Redesigning a minibinder against the Prp protease

The target was Prp, a ribosomal processing cysteine protease from Clostridia. The site lay almost entirely on its helices, where a largely nonpolar stretch of surface had charged residues at either end.

Target sequence, possibly a single domain of the protein: MIRVVFWQGTGGTFTGFTVTGHAGYRPKGEDIVCAAVSALAQTAVLSLKEHLEEEPVVSIQDGVLDCRLPAGLSPAGQEKARVILKTIEVGLKAIASDYRQYVAVEYKSI

Starting minibinder, 80 residues long: GNSKSEIAVELAEEYARKAFEIAKENPPDEELEKKFEELLKELKKKLKENGFDSDMISIVVGAVASVGTALVLKKAAKKQ

Co-folded model of the target and the binder:
């Protein structure tokens, strides 16, 4: 099971995301789905790094990718981060809708 | 919330769903690539018409393009 958690702060705004369950052996076909999820997640990380005034806090360990927005973003930075994360969420949910046994998208408050 | 930020998200959602519908029809690879290219071109035009700057256009178009790539990978997984 690939699990994507979007972390939500006050007012339901995204503050980060975590992708788990990408490590180790995968059944045939599932590893391509992992590649698709990983591509979207890495695109989010790269876009945040490219467009925000401060870098996100990123950890990649043992098949767990954790990405958190930096503190102190300007209103413009917050808007860019919101657009990036909401757009990647759409892509991840589209994949999960066809692969419900393998991919889950979840939401948690910090 | 700012209405401009909401417009960008709504356009991204609309075009990601259009990309999903194109992939769901399972067209030949050449037709799929052409339809995605036309879709991204239309999205870029709409973002310019709504007054978004180059940074935001790059963010939205890049993200929808990544969704298109992920949908192609998803399609290949179903064949295996």
């Amino acid at each position: 099971m690939i699990r994507v958690v979007f972390w939500q702060g006050t007012g339901g705004t995204f503050t980060g995301f975590t992708v788990t369950g990408h490590a180790g052996y995968r059944p045939k076909g599932e590893d391509i789905v992992c590649a698709a999820v990983s591509a979207l997640a890495q695109t989010a990380v790269l876009s945040l790094k490219e467009h925000l005034e401060e870098e996100p806090v990123v950890s990649i360990q043992d098949g767990v990718l954790d990405c958190r927005l930096p503190a102190g973003l300007s209103p413009a930075g917050q808007e860019k981060a919101r657009v990036i994360l909401k757009t990647i969420e759409v892509g991840l949910k589209a994949i999960a809708s066809d692969y419900r046994q393998y991919v889950a998208v979840e939401y948690k408050s910090i | 919330g700012n209405s401009k930020s909401e417009i960008a998200v709504e356009l991204a959602e609309e075009y990601a769903r259009k990309a999903f519908e194109i992939a769901k029809e399972n067209p030949p690879d050449e037709e799929l690539e052409k339809k995605f290219e036309e879709l991204l071109k239309e999205l870029k035009k709409k973002l310019k018409e709504n007054g978004f700057d180059s940074d935001m256009i790059s963010i939205v178009v890049g993200a929808v393009a990544s969704v298109g790539t992920a949908l192609v990978l998803k399609k290949a997984a179903k064949k295996q």

The binder met the target with its first and third helices. A script chose the binder's mutations, always applying them to the best design so far, called the parent. All structures and binding outcomes here came from computation, and none was measured.

The first design combined Ala8Lys in helix 1 with Leu73Ala in helix 3. Ala8 had only grazed the target's Val83, while Leu73 had rested on its Ile32 and Ala36. The pair was predicted to bind more weakly and was dropped. The binder could no longer be placed reliably, so the cause was uncertain, though shortening the leucine may have removed useful nonpolar contact.

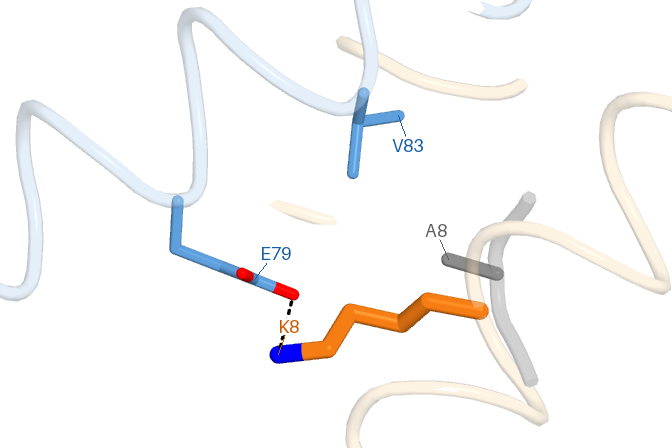
Ala8Lys, with the old side chain in gray, the new one in orange, and target residues Glu79 and Val83 in blue. Only one of the repeated predictions is pictured each time, with dashes for its possible hydrogen bonds; only those that persist from model to model count as bonds in the text.

Next came Ala63Leu and Lys74Ala, both in helix 3. Ala63 had touched the target's Thr87. Lys74 had lain against its Asp98 and Tyr99, forming a salt bridge to the first and a backbone hydrogen bond to the second. This design was predicted to bind more tightly and became the parent. Leu63 reached target residues Ile84 and Ile88 as well as Thr87, while Ala74 gave up the salt bridge, kept the hydrogen bond and met the target's Ile95. Added hydrophobic packing probably outweighed the lost charge pair, but neither mutation could be credited alone.

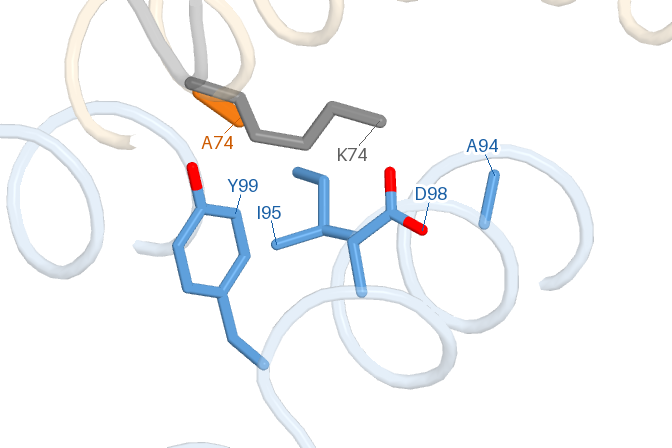
Lys74Ala beside target residues Ile95, Asp98 and Tyr99.

Val9Tyr changed a helix 1 residue that sat against the target's Val83 and Lys86. The result was predicted to bind much more weakly, and valine stayed. No dependable bound arrangement emerged. A plausible reading is that the large aromatic ring did not fit a spot suited to a compact nonpolar group.

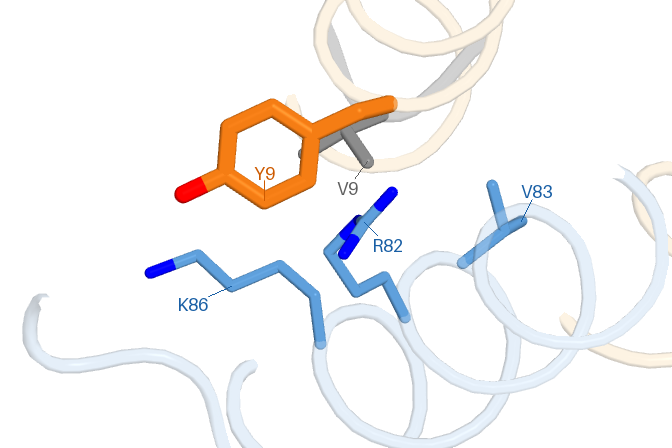
Val9Tyr with target residues Arg82, Val83 and Lys86.

Gly1Ser and Ser66Ala were tried together. Gly1, at the tip of the chain, had no lasting contact with the target, and Ser66 in helix 3 leaned on the target's Thr43. Predicted to bind more tightly, this design became the parent. Ser1 likewise found no steady partner, and Ala66 still met Thr43. The contacts did not explain the gain, although burying alanine generally costs less than burying an unpaired serine hydroxyl.

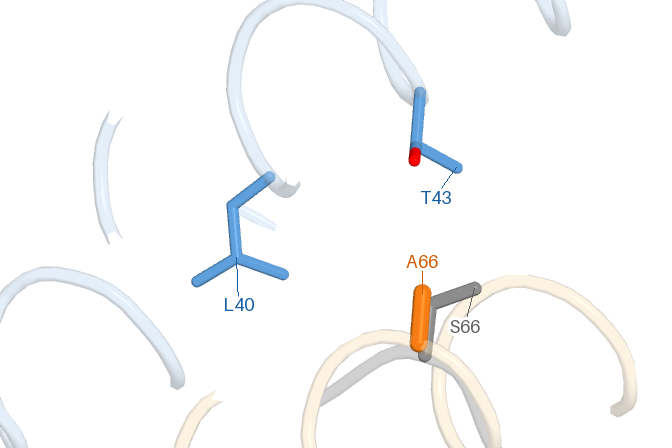
Ser66Ala near target residues Leu40 and Thr43.

The following design paired Ser5Ala with Leu63Phe. Ser5 in helix 1 had touched the target's Glu79, and Leu63 had nestled among its Ile84, Thr87 and Ile88. The design was predicted to bind far more weakly and was set aside. Ala5 still touched Glu79, and Phe63 added the target's Ala44 and Ser47 to the leucine's partners. Farther along, however, binder Ala70 lost target Leu40 and binder Ala74 lost target Ile95. The ring may have propped helix 3 away from the surface, gaining local contact at the expense of the rest.

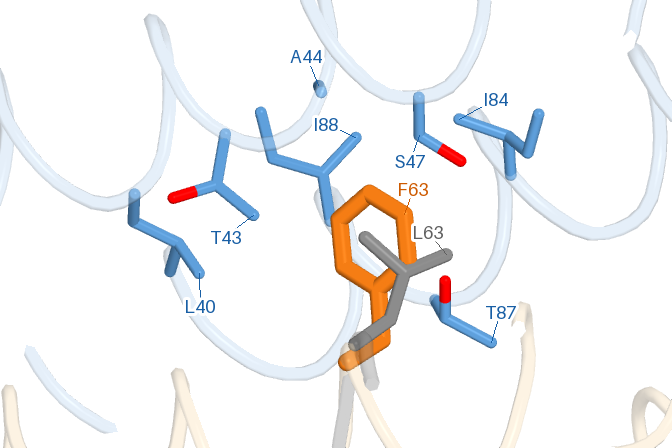
Leu63Phe among target residues Ala44, Ser47, Ile84, Thr87 and Ile88.

Val9Arg came with Ala66Val. In the parent, Val9 contacted the target's Arg82, Val83 and Lys86, and Ala66 its Thr43. Together the mutations gave a design predicted to bind much more weakly, and neither was kept. There was no trustworthy complex to inspect. Arginine may have been repelled by its positive neighbors, valine may have crowded Thr43, or both.

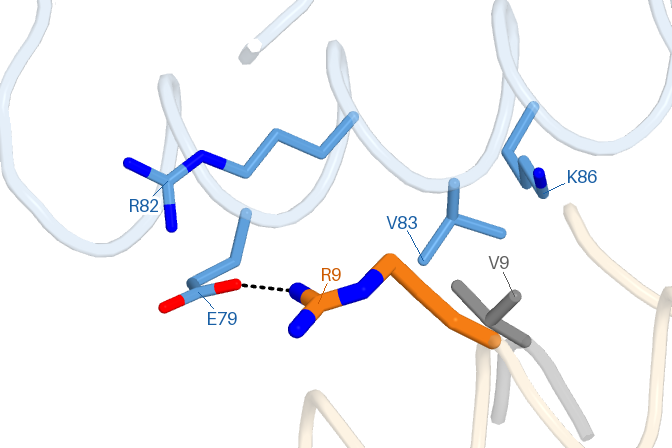
Val9Arg with target residues Glu79, Arg82, Val83 and Lys86.

Ala74Glu replaced an alanine that touched the target's Ile95 and Tyr99 and made a backbone hydrogen bond to the latter. It was predicted to bind more weakly, so alanine remained. Glutamate preserved those contacts but also came up against the target's Asp98. Repulsion between the two negative charges was the likely cost.

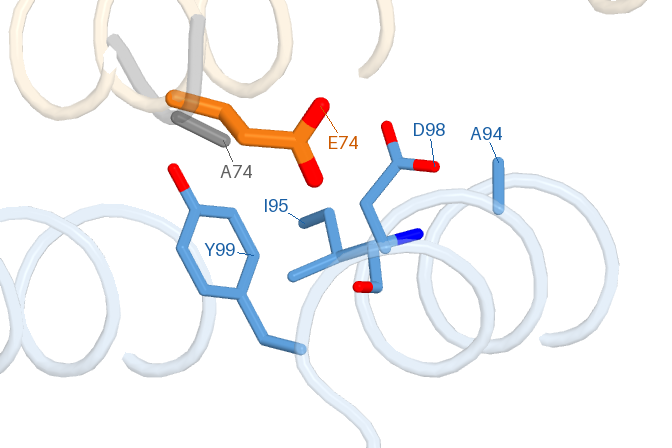
Ala74Glu alongside target residues Ile95, Asp98 and Tyr99.

Val60Ala trimmed a helix 3 residue that only brushed the target's Val83. This design was predicted to bind more tightly and took over as parent. Ala60 was just as marginal a contact, and the changes appeared elsewhere. Binder Glu13 formed a salt bridge with target Lys86 while nearing the like-charged target Glu89, and binder Leu63 lost target Ile88. The smaller side chain perhaps let the helices settle differently against the site.

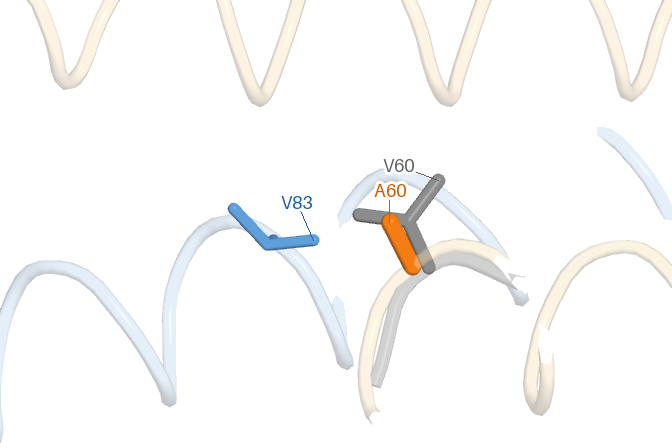
Val60Ala next to target residue Val83.

Ser5Ala was then tested alone, at the position touching the target's Glu79. The prediction was that it would bind more weakly, and serine was retained. Ala5 kept that contact, while distant binder Ala74 lost target Ile95. A hydroxyl may suit this charged edge better than a methyl group. Since Ile95 had also been lost when Ser5Ala accompanied Leu63Phe, the phenylalanine could not take all the blame there.

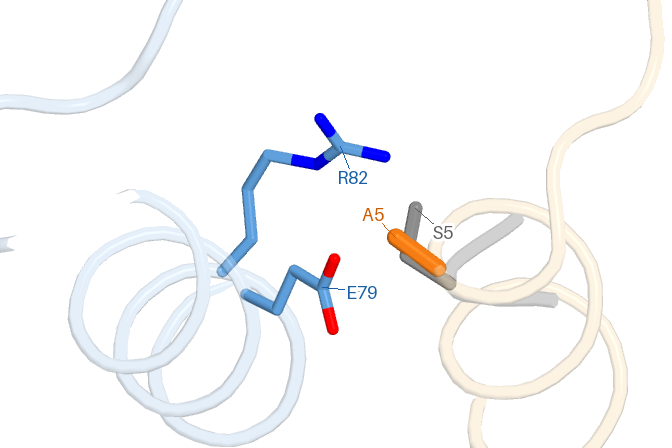
Ser5Ala near target residues Glu79 and Arg82.

Another design joined Glu13Trp in helix 1 to Ala70Phe in helix 3. Glu13 had formed its salt bridge with the target's Lys86, touched its Val90 and lain near its Glu89, while Ala70 had faced its Leu40. The combination was predicted to bind far more weakly and was discarded. Its position on the target was unresolved. Either ring could have been too bulky, and the salt bridge was no longer possible.

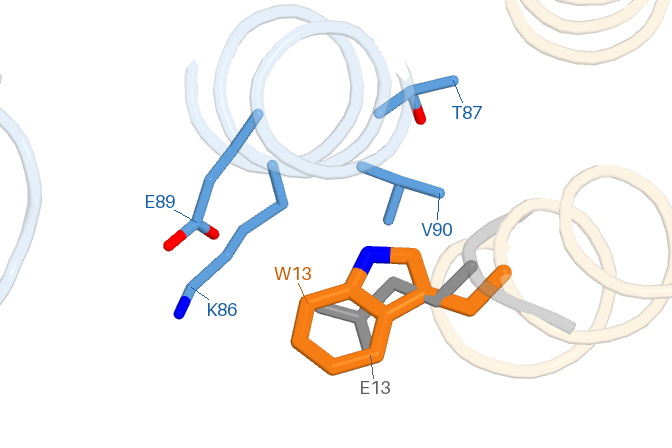
Glu13Trp with target residues Lys86, Glu89 and Val90.

Lys75Arg altered a helix 3 residue at the fringe of the target's Asp98 and Tyr99. It was predicted to bind about as tightly as the parent, which stayed in place. Arginine hardly reached those residues either, although binder Ser5 gained a backbone hydrogen bond to target Glu79. Exchanging one positive group for another at the periphery probably mattered little.

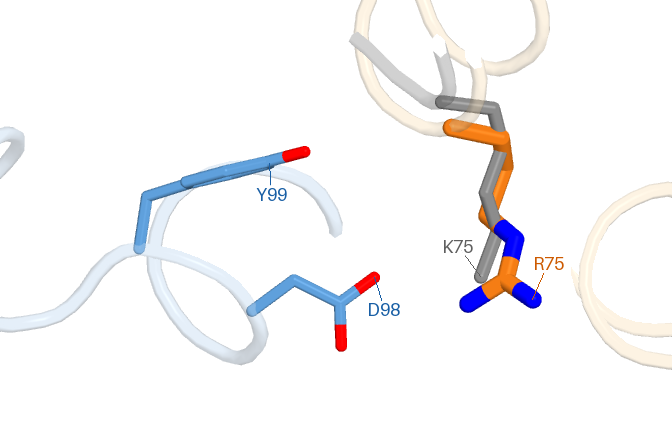
Lys75Arg beside target residues Asp98 and Tyr99.

Glu13Ala and Ile59Ala followed. Glu13 had engaged the target's Lys86 and Val90, and Ile59 in helix 3 had sat among its His51, Lys80, Val83 and Ile84. This design was predicted to bind much more weakly and went no further. No convincing placement was found. Losing the isoleucine's broad hydrophobic contact was a plausible cause, but its effect could not be separated from removing the glutamate.

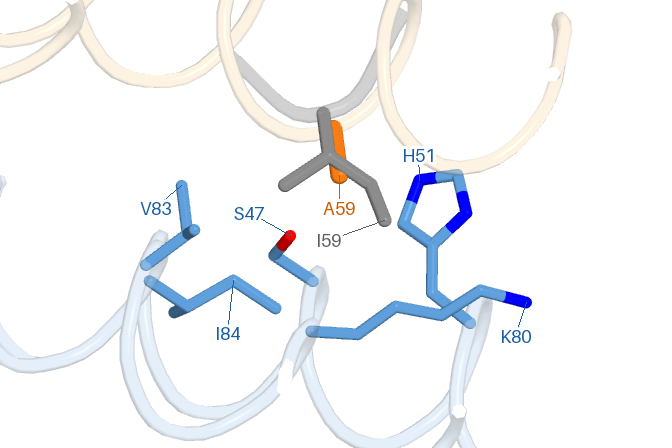
Ile59Ala among target residues His51, Lys80, Val83 and Ile84.

Val9Glu put a negative charge where valine met the target's Arg82, Val83 and Lys86. The mutant was predicted to bind far more weakly and was not adopted. Its bound structure was too uncertain to read. Despite the nearby positive charges, this spot may favor nonpolar contact with Val83 and the hydrocarbon stems of the arginine and lysine.

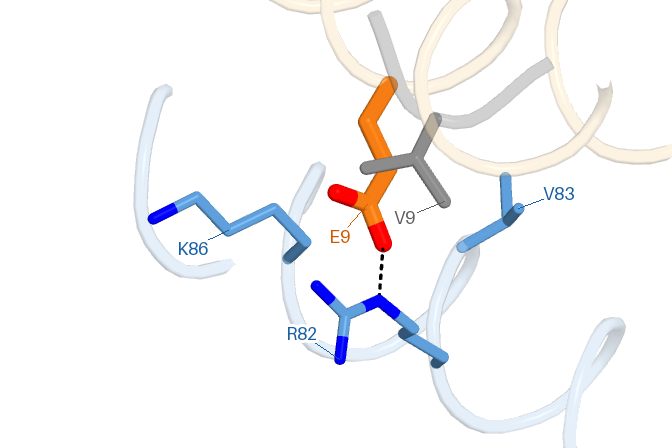
Val9Glu with target residues Arg82, Val83 and Lys86.

Near the end of helix 3, Ala77Asn replaced a residue resting on the target's Ile32. Predicted to bind much more weakly, the design was dropped. Asn77 kept Ile32, touched the target's Gly29 and hydrogen bonded to its backbone, but binder Ala74 lost target Ile95. The new bond apparently did not repay the cost of fitting a larger polar group into a close approach.

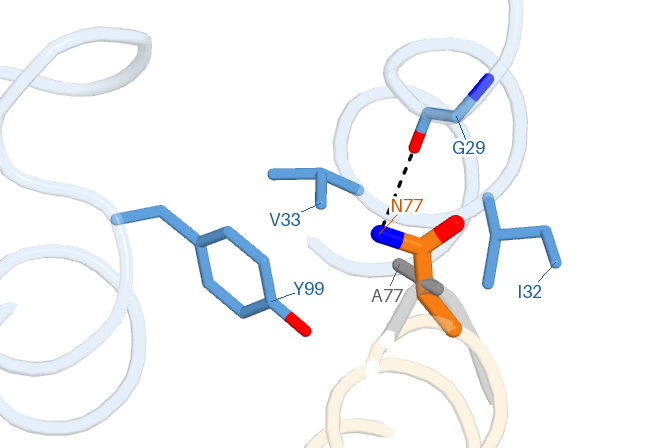
Ala77Asn near target residues Gly29, Ile32, Val33 and Tyr99.

Leu73Ile changed the branching of a side chain that, in this parent, touched the target's Ala36. The design was predicted to bind more tightly and became the parent. Ile73 still met Ala36. Elsewhere, binder Gln80 reached target Ile32, binder Ser5 gained a backbone hydrogen bond to target Glu79, and binder Glu13 lost its salt bridge. A subtle change in how the binder sat may have been responsible.

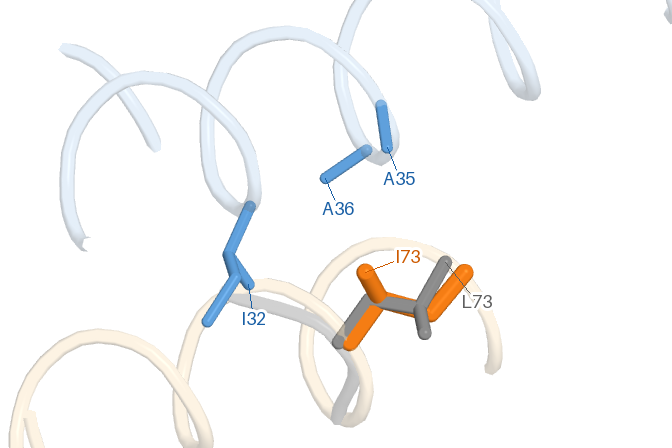
Leu73Ile alongside target residues Ile32, Ala35 and Ala36.

Val9Glu was applied to this new parent, where valine again contacted the target's Arg82, Val83 and Lys86. It was predicted to bind more weakly, so valine stayed. This time the complex could be interpreted: Glu9 formed a salt bridge with Arg82 and touched Lys86, but no longer met Val83. Binder Glu13 regained its salt bridge, and binder Ser5 lost its hydrogen bond. The charge pairs seemingly could not replace the valine's nonpolar fit.

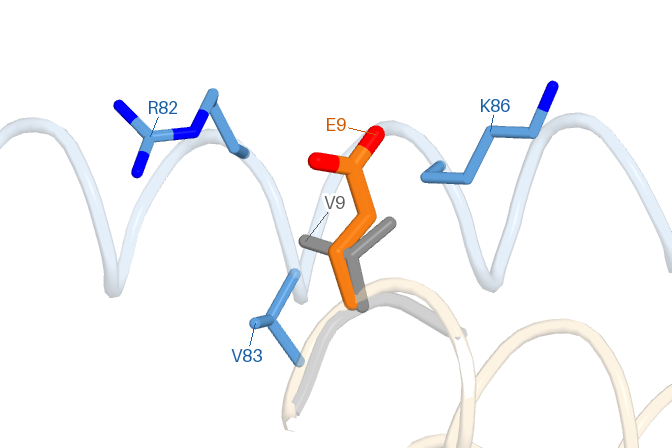
Val9Glu shown against target residues Arg82, Val83 and Lys86.

Met56Phe was combined with Gln80Ala. Met56 in helix 3 had lain across the target's Glu79, Lys80 and Val83, and the binder's terminal Gln80 had touched target Ile32. The pair was predicted to bind far more weakly and was rejected. Phe56 kept the same partners, while Ala80 had no stable one. Among other shifts, binder Ile59 lost target Val83 and binder Ala77 lost target Gly29, though binder Leu63 recovered target Ile88. The rigid ring, the missing terminal contact or both could have been at fault.

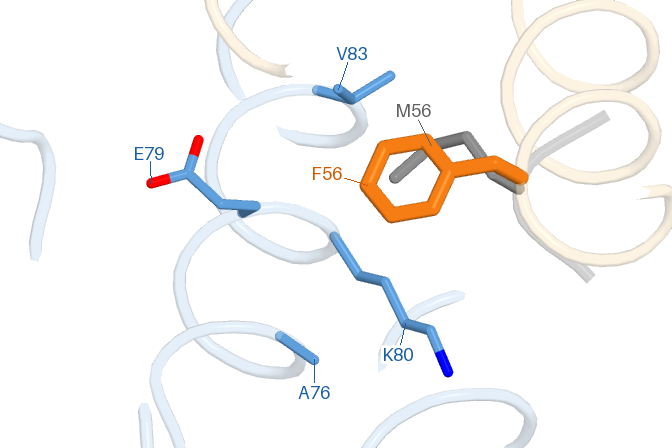
Met56Phe with target residues Glu79, Lys80 and Val83.

Phe20Val shrank a helix 1 residue lying on the target's Ala94. This design was predicted to bind more tightly, and the mutation was kept. Val20 still touched Ala94, and binder Leu71 now met the target's Gly91, Ala94 and Ile95, although binder Ile59 lost target Val83. Removing the ring likely made room for this part of helix 3 to approach the target.

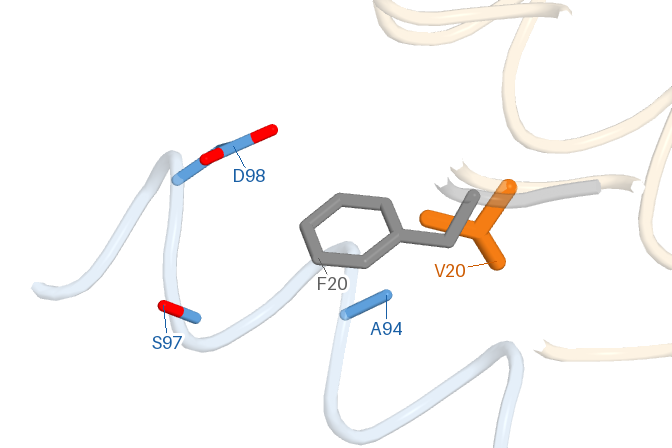
Phe20Val near target residues Ala94, Ser97 and Asp98.

That design was the best overall and was predicted to bind much more tightly than the starting one. It carried Gly1Ser, Phe20Val, Val60Ala, Ala63Leu, Ser66Ala, Leu73Ile and Lys74Ala.

Final sequence: SNSKSEIAVELAEEYARKAVEIAKENPPDEELEKKFEELLKELKKKLKENGFDSDMISIAVGLVAAVGTALVIAKAAKKQ

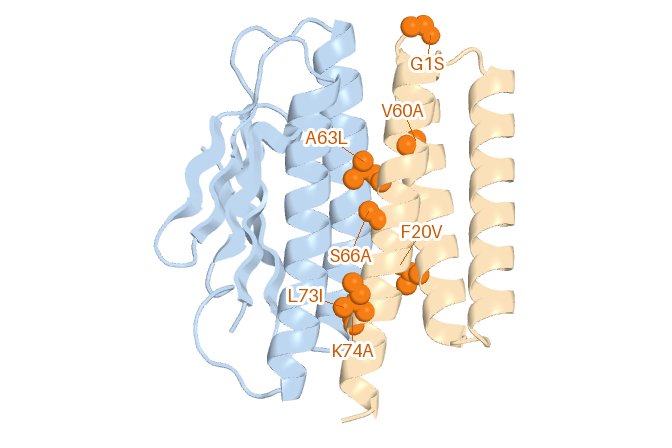
The final complex, with the target in pale blue, the binder in pale orange, and side chains that differ from the start as orange spheres.

Against this target, the predictions favored a close, mostly aliphatic fit along binder helix 3. Medium-sized hydrophobic residues carried much of it: Ile59 and Leu63 around target Ile84, Val67 and Leu71 around target Gly91, and Ile73 on target Ala36. Alanine suited binder positions 60, 66, 70, 74 and 77. On helix 1, the preferred residues were serine at 5 and compact, nonpolar valine at 9 and 20. Salt bridges lay at the edges, from binder Asp55 to target Lys80 and from binder Lys24 to target Asp98, though neither was tested by mutation.

The predictions argued against charge or an aromatic ring at binder position 9, a negative charge at 74 beside target Asp98, and a larger polar residue at 77. Designs with new aromatic residues at 13, 56, 63 or 70 also fared poorly, although each carried a second mutation. Overall, they favored side chains that appeared to let both helices lie close to the target, even over alternatives offering an extra hydrogen bond or salt bridge.